The target is large ribosomal subunit protein uL1.

Target sequence: MANKEGKRYREAQDLVDGQETPVSMMQAAEIVKQTATAGFDESVDMDLRLGVDPQHADQMVRGSITLPHGTGRDVTVLVLASEGKQEEAEEAGADHVGLDQYIGRIQEENWLDFDVAIATPDVMGQVGQLGRILGPRGLMPNPKSGTVTMDLAETIDEVKSGKIEFRVDRSGNLHTPIGKASFTAKELCENANTFLSEVVRLRPPSSKGLHLRSVTMSATMGPPVRVDRSSVISEAR

Starting binder sequence: DERRYYIKQWLRWFEEMRRRLQRALRRAGRDGSDSRESRRRRRRYRESIEMLEAAMRDLRRIQRELRRR

The predicted pose of the binder on its target:
Amino acid sequence: MANKEGKRYREAQDLVDGQETPVSMMQAAEIVKQTATAGFDESVDMDLRLGVDPQHADQMVRGSITLPHGTGRDVTVLVLASEGKQEEAEEAGADHVGLDQYIGRIQEENWLDFDVAIATPDVMGQVGQLGRILGPRGLMPNPKSGTVTMDLAETIDEVKSGKIEFRVDRSGNLHTPIGKASFTAKELCENANTFLSEVVRLRPPSSKGLHLRSVTMSATMGPPVRVDRSSVISEAR
Amino acid sequence: DERRYYIKQWLRWFEEMRRRLQRALRRAGRDGSDSRESRRRRRRYRESIEMLEAAMRDLRRIQRELRRR
Repeated sequence: MANKEGKRYREAQDLVDGQETPVSMMQAAEIVKQTATAGFDESVDMDLRLGVDPQHADQMVRGSITLPHGTGRDVTVLVLASEGKQEEAEEAGADHVGLDQYIGRIQEENWLDFDVAIATPDVMGQVGQLGRILGPRGLMPNPKSGTVTMDLAETIDEVKSGKIEFRVDRSGNLHTPIGKASFTAKELCENANTFLSEVVRLRPPSSKGLHLRSVTMSATMGPPVRVDRSSVISEAR
Repeated sequence: DERRYYIKQWLRWFEEMRRRLQRALRRAGRDGSDSRESRRRRRRYRESIEMLEAAMRDLRRIQRELRRR
């Protein structure tokens, strides 16, 4: 018997092969959603091949952009703050908010069910007790990374935002998540176009020829779908 | 030991940030603007400076306590 992943992928590839490619961004999103048939909510990624030489510093393409619909990534945020700041953190959407009780749970129970810890400066004397546990795991709040902050609401929003960072690799390619298979095709299309507009804006003046050499969308377990570059440039405007 | 390391690094960072905020507050005062937005910005700078100063006092107290042990 063929395994289920191999058969599922071949069926998805047959669907893509039945399309006249390259297609519009909206059509690509629709196809990717149809081919995202795994038993989990698959990530949807964009793959771009750029006309740059990233070994030249003036041709590096890197940046960040906030996607209008987020990436679908679910970030669990712990805020360690004094009582006077805890309501602000709760209203901003933090998942766990407190101080002494969480310090105790982390130390005594090895409770680590969070992706990011944020703290205000005034509690760092107490948070210092967690260095042995949180430090090696990269979970210790740090002023340099911005997770020790005087503005909890802004920092919580930034951590939970759909901000993506991207940097062209040595081959001139960009690989970037733009959502989940559960997103609507419109949401995926809007995210993809926002990302592409920023990449076009960042075209190095010293680069020559076509900036976007290929544009592809795919779900985690699905086949790639080629997107028509001329359609992309017109829509990304 | 790890606690002493973190406290030392945080004191350096908080002191640097406090100095930056103090310069920003002085510049905002010299601007002469008296808009509602300008007053809110200056107030925010002062509140942040106060929080950093309190945090540094607490960290220095803990640092002294750790040396006595």

All structures and effects on binding here are computed predictions, not measurements.

## Candidate 1

Is the binder with R3→M, L52→F, L59→F and I62→Y a downgrade from the starting design, our first reference?

Prediction: Yes, a large downgrade. In the reference, binder R3 hydrogen-bonds to the backbone of target G125, and binder L52 rests against target P121 and M150. The candidate cannot be placed reliably. Three new aromatic rings may crowd the interface, but no single mutation can be blamed.

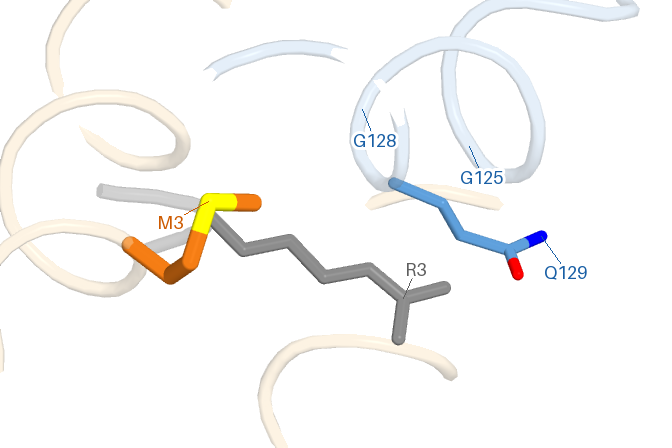
R3→M overlaid on the reference pose near target G125, G128 and Q129, with the old side chain gray, the new one orange and target residues blue. The close-ups each come from a single predicted structure, whose polar contacts are dashed; the text follows the consensus of the predictions, so the two can differ.

## Candidate 2

Up, down or flat: predicted binding after D58→T and I62→M?

Prediction: Sharply down. Binder M62 still meets target G125, but position 58 gives up its faint contact with target D122 and G125, and binder R3 loses its hydrogen bond. These modest changes do not clearly explain so large a drop.

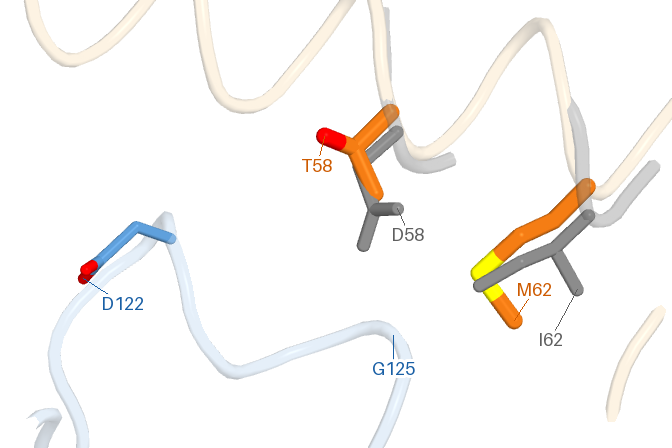
I62→M and D58→T beside target D122 and G125.

## Candidate 3

Should I expect L52→M and D58→L to leave binding intact, or change it?

Prediction: Change it, much for the worse. A flexible methionine replaces the branched leucine against target P121 and M150, and binder position 58 loses its charge. No dependable bound structure emerges to show which matters.

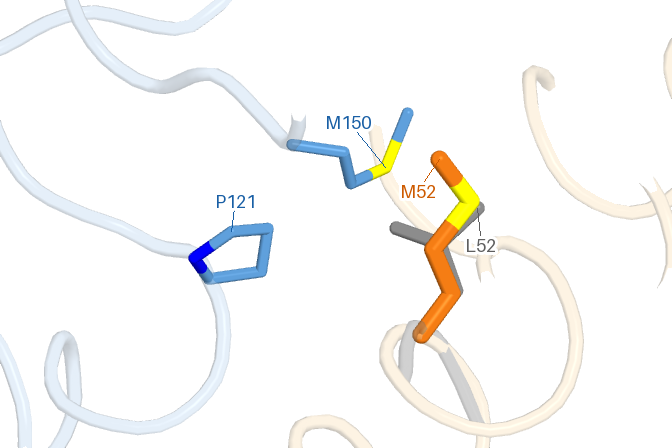
L52→M overlaid on the reference pose near target P121 and M150.

## Candidate 4

Do Y6→F, L52→G, A55→V and L59→A amount to a downgrade from the reference?

Prediction: Yes, a severe one. The binder's placement becomes uncertain. Glycine removes the side chain that covers target P121 and M150 and tends to destabilize helices, while valine adds bulk beside that proline. Either could contribute, as could the other mutations.

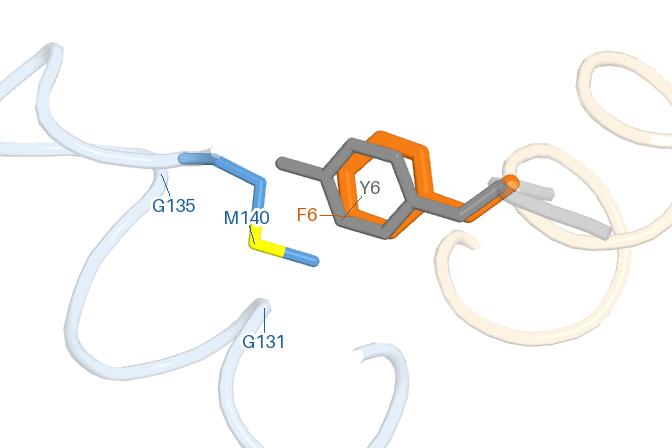
Y6→F overlaid on the reference pose near target G131, G135 and M140.

## Candidate 5

Does predicted binding go up, go down or stay flat after M17→N and L52→R?

Prediction: Far down. Both original side chains are nonpolar and lie near target M150. An amide and a positive charge probably suit that greasy patch poorly, though the modelled complex is too uncertain to confirm it.

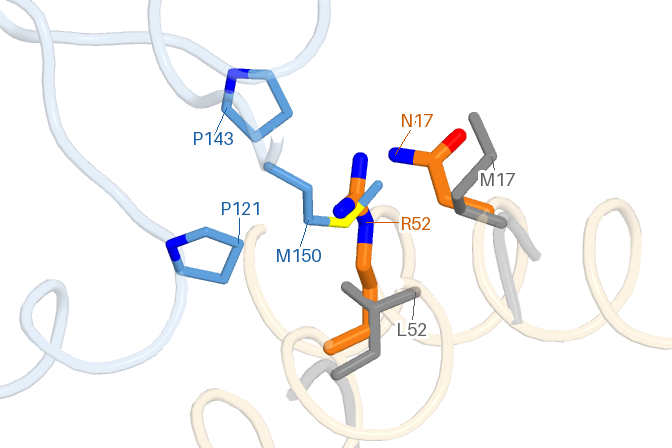
L52→R and M17→N overlaid on the reference pose near target P121, P143 and M150.

## Candidate 6

Are R3→K, F14→L, A55→E and I62→T expected to preserve binding, or alter it?

Prediction: Alter it, greatly for the worse. In the reference, binder F14 sits against target P121, P143 and V148. Shrinking it and adding a charge beside that same P121 may spoil the nonpolar fit, but there is no trustworthy pose to inspect.

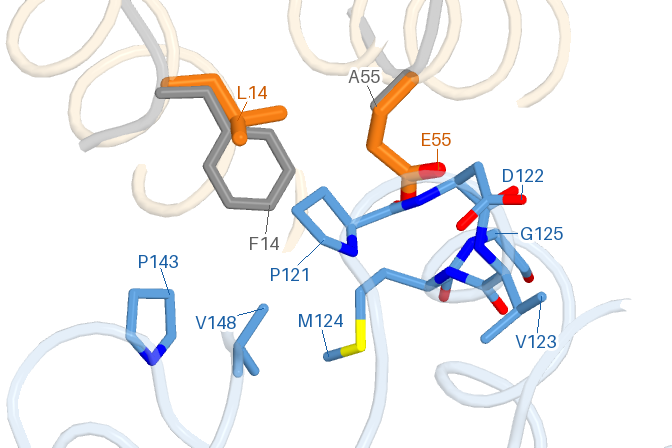
F14→L and A55→E overlaid on the reference pose near target P121, D122, V123, M124, G125, P143 and V148.

## Candidate 7

Should the candidate with R3→M and S48→D be considered a downgrade?

Prediction: No, an upgrade. Binder M3 stays against target G128 but drops the hydrogen bond to target G125, so that bond appears dispensable. Binder D48 touches target M150 as serine does. Elsewhere, binder W13 gains target K144, and binder M51 gains target K85 and D122, which may help. Both mutations carry forward into the new reference.

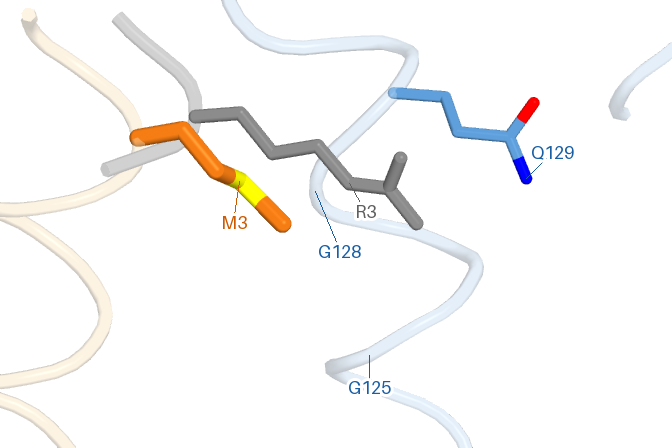
R3→M beside target G125, G128 and Q129.

## Candidate 8

Up, down or flat: modelled binding after E2→V, M3→Y, W10→Y and L21→V?

Prediction: Up. Binder V2 settles against target G131 and R132. Binder Y3 lies along target G128 and Q129 and hydrogen-bonds to the G125 backbone. Binder Y10 keeps target M124, M140 and P143, gives up G128 and adds a hydrogen bond to the P141 backbone. Binder V21 only grazes target M150.

Tyrosine may suit these sites because its ring covers nonpolar surface while its hydroxyl can reach exposed backbone. The credit cannot be divided, and all four mutations enter the new reference.

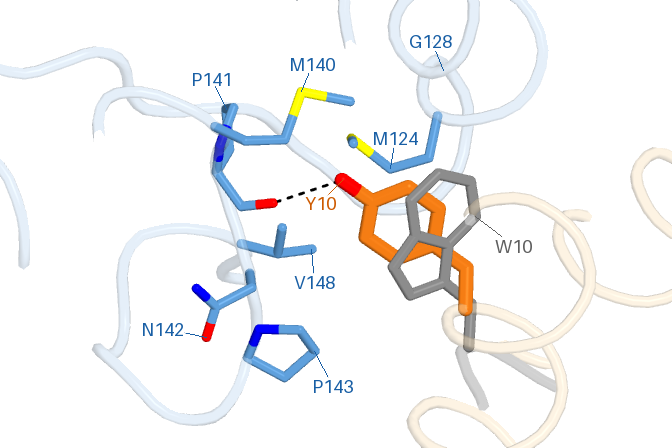
W10→Y among target M124, G128, M140, P141, N142, P143 and V148.

## Candidate 9

Should I expect Y5→R and S33→D to leave binding intact, or change it?

Prediction: Leave it about intact. Neither binder position, one in the first helix and one in the loop, has lasting contact with the target before or after. The reference stays.

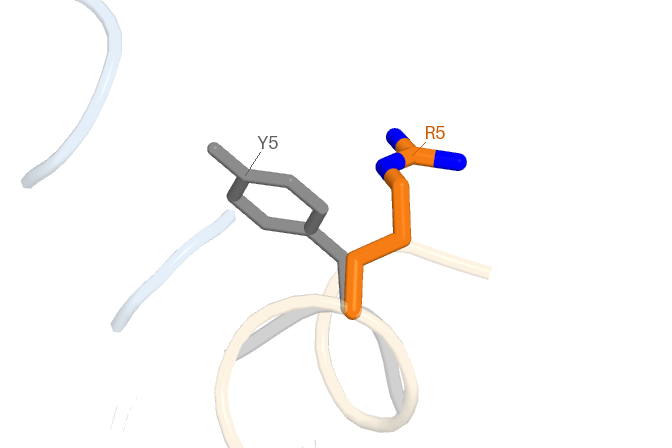
Y5→R, with no target residue close enough to draw.

## Candidate 10

Is Y5→R together with A54→R a downgrade from the reference?

Prediction: No, essentially a lateral move. Like the residues they replace, neither arginine steadily engages the target, which probably explains the tolerance for added charge. Neither is kept.

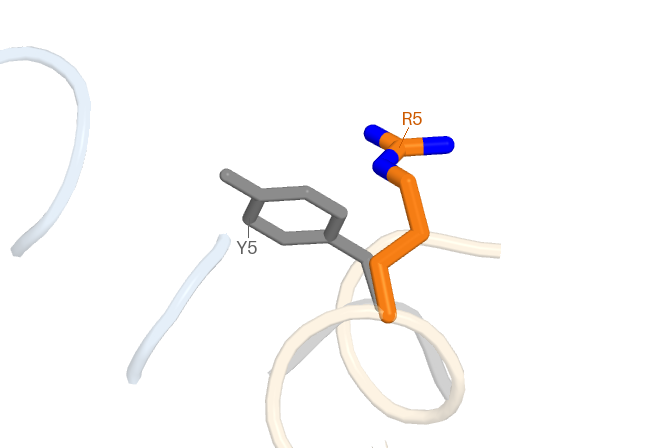
Y5→R, with no target residue within drawing range.

## Candidate 11

Up, down or flat: predicted binding with V2→A, F14→V, A55→T and L59→F?

Prediction: Steeply down. Binder F14 spans target P121, M124, P143 and V148, whereas valine merely brushes P121. Binder A2 nearly loses target G131 and R132. Binder T55 reaches target D122 and binder F59 leans on target M124 and G125, apparently without making up the losses.

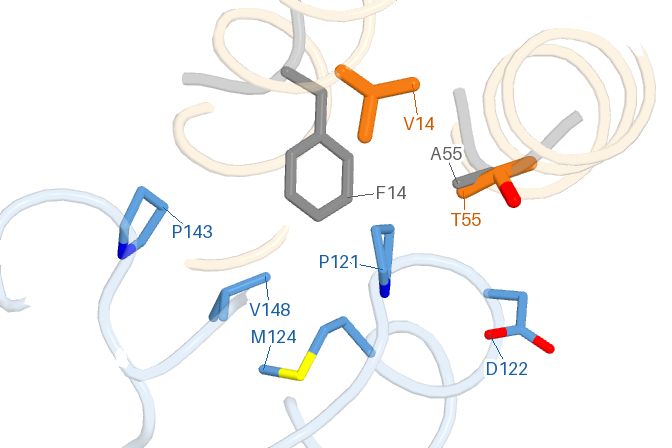
F14→V and A55→T near target P121, D122, M124, P143 and V148.

## Candidate 12

Are Y5→R and R42→I expected to preserve binding, or shift it?

Prediction: Roughly preserve it. One mutation adds a charge and the other removes one, but neither binder site makes sustained contact with the target. The reference is unchanged.

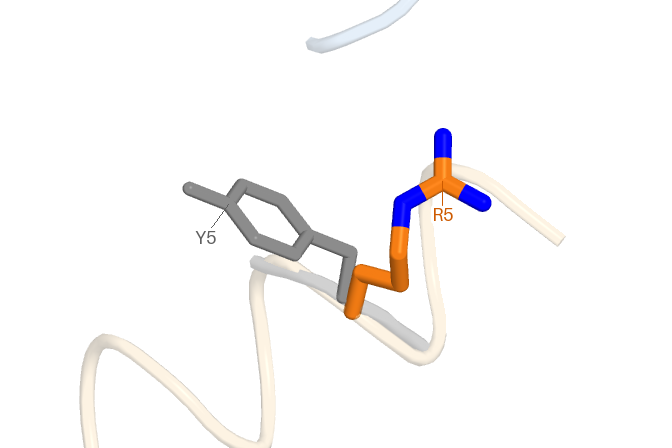
Y5→R, with no target residue near enough to show.

## Candidate 13

Should Y10→F, M17→K, D48→E and A55→H count as a downgrade?

Prediction: Yes, a major one. Lacking the hydroxyl, binder F10 loses the hydrogen bond to target P141, and it also leaves target P143. Binder K17 and E48 disengage from target M150, and binder F14 from target P143 and V148. The damage seems spread across the nonpolar core.

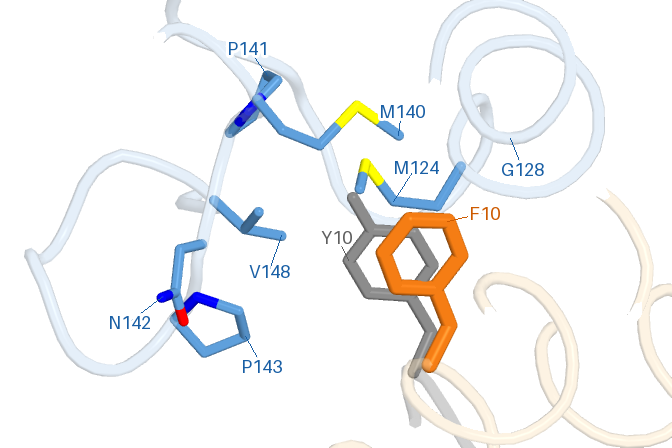
Y10→F among target M124, G128, M140, P141, N142, P143 and V148.

## Candidate 14

Does computed binding rise, fall or hold after Y3→L and F14→W?

Prediction: It falls a long way. Binder L3 keeps target G128 but loses Q129 and the G125 hydrogen bond. Binder W14 meets the same residues as phenylalanine, yet binder Y10 loses target M140. The larger ring may disturb its neighbor, though the mutations' effects cannot be separated.

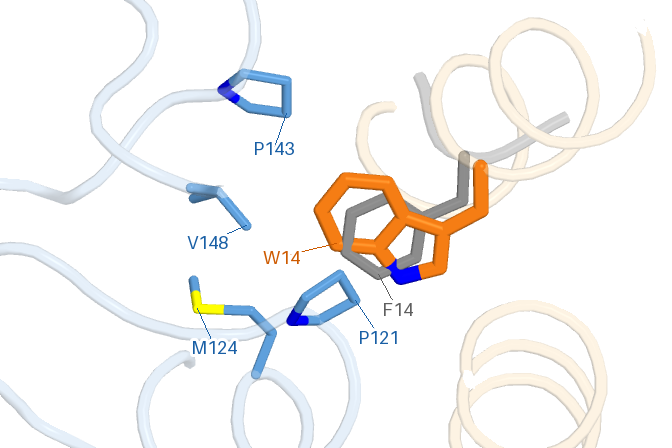
F14→W against target P121, M124, P143 and V148.

## Candidate 15

Should I expect V2→L, M17→R, L59→A and I62→L to leave binding intact, or change it?

Prediction: Change it, much for the worse. Both new leucines retain their positions' contacts, but binder R17 and F14 lose target P143, and binder W13 loses target N142 and K144. A loosened hold around that proline is a plausible cause.

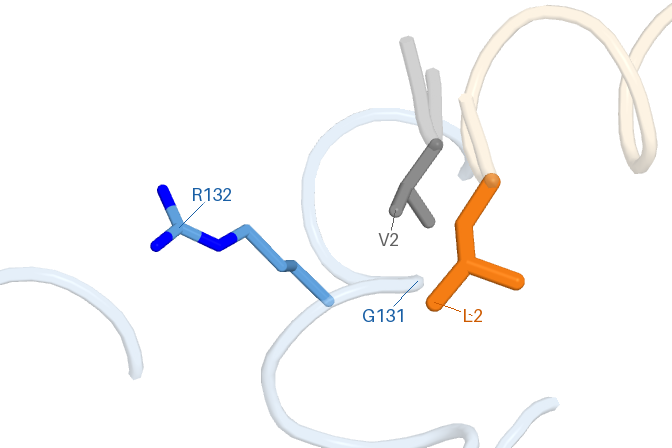
V2→L beside target G131 and R132.

## Candidate 16

Is the pairing of A55→L and D58→Q a downgrade from the reference?

Prediction: Yes, a large one. Binder L55 touches target D122 as well as P121, while binder F14 loses target M124 and P143, and binder M17 also loses that proline. Extra bulk at position 55 may prop the binder away from the target.

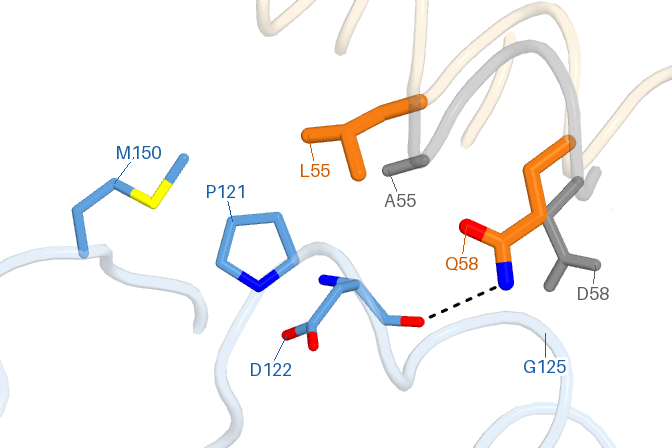
A55→L and D58→Q near target P121, D122, G125 and M150.

## Candidate 17

Up, down or flat: predicted binding after Y10→S, W13→F, F14→Q and L52→A?

Prediction: Far down. All four binder side chains shrink, and two rings give way to polar groups. This probably strips much of the cover from target P121 and P143, although no reliable bound arrangement is found.

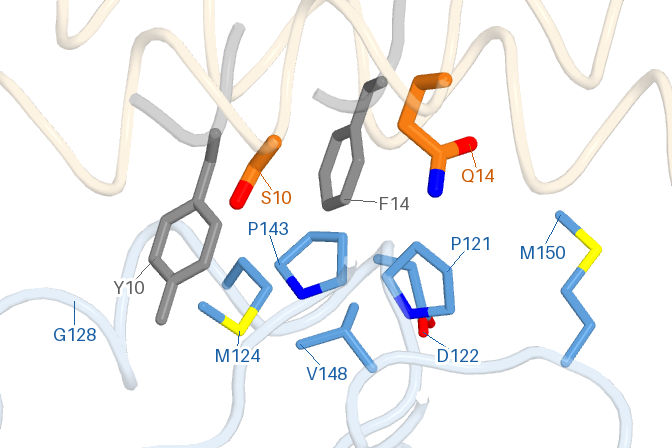
Y10→S and F14→Q overlaid on the reference pose near target P121, D122, M124, G128, P143, V148 and M150.

## Candidate 18

Are V21→T, M51→E, L52→M and A55→V expected to preserve binding, or alter it?

Prediction: Alter it, greatly for the worse. Binder E51 trades nonpolar contact with target P121 and M150 for a salt bridge to target K85, close to the like charge of target D122. Binder M52 loses target P121, and binder F14 loses target P143. The salt bridge seems insufficient to offset the lost packing and possible repulsion.

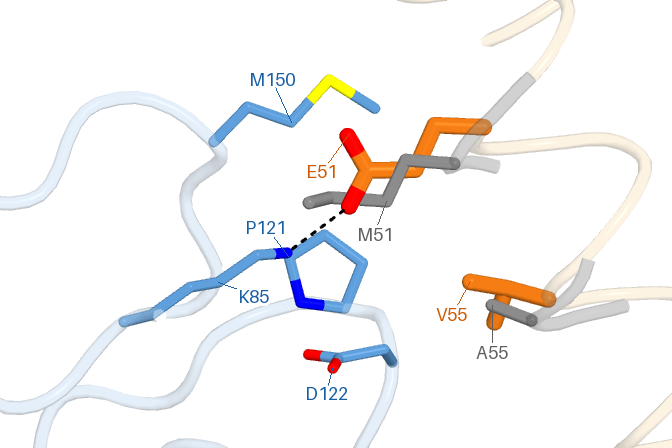
M51→E and A55→V near target K85, P121, D122 and M150.

## What this target wants

The best predicted design is candidate 8, which differs from the start by E2→V, R3→Y, W10→Y, L21→V and S48→D.

Final binder sequence: DVYRYYIKQYLRWFEEMRRRVQRALRRAGRDGSDSRESRRRRRRYREDIEMLEAAMRDLRRIQRELRRR

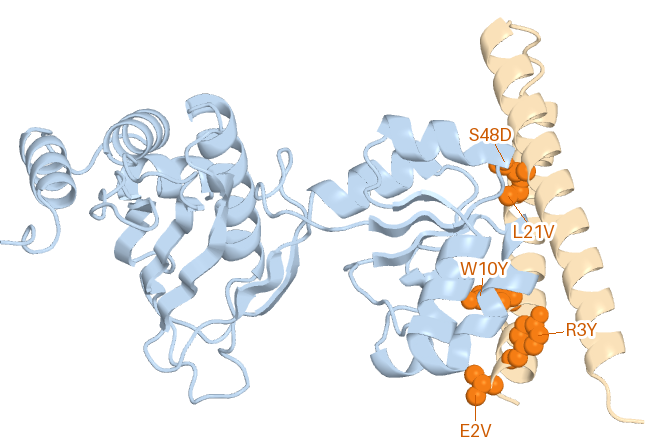
The final complex, with the target pale blue, the binder pale orange and side chains that differ from the start as orange spheres.

The predictions favor close nonpolar cover over target P121, M124, M140, P143, V148 and M150. The binder's first helix supplies the rings of Y6, Y10, W13 and F14, along with M17. Its second helix adds nonpolar M51 and L52 and a small A55 against target P121, with I62 on target G125.

They also favor tyrosines at binder positions 3 and 10, which hydrogen-bond to the target backbone at G125 and P141. At the edges, binder V2 meets target G131 and R132, binder D48 touches target M150, and binder R44 forms a salt bridge with target D151. Binder positions 5, 33, 42 and 54 tolerate the mutations tried, without predicted gain.

The predictions disfavor replacing binder F14, L52 or I62, enlarging A55, or putting polar or charged side chains at 17 or 51. Every candidate combines mutations, so these are recurring patterns rather than isolated effects. Above all, the predictions favor keeping the snug fit around target P121 and P143 over adding contacts at its expense.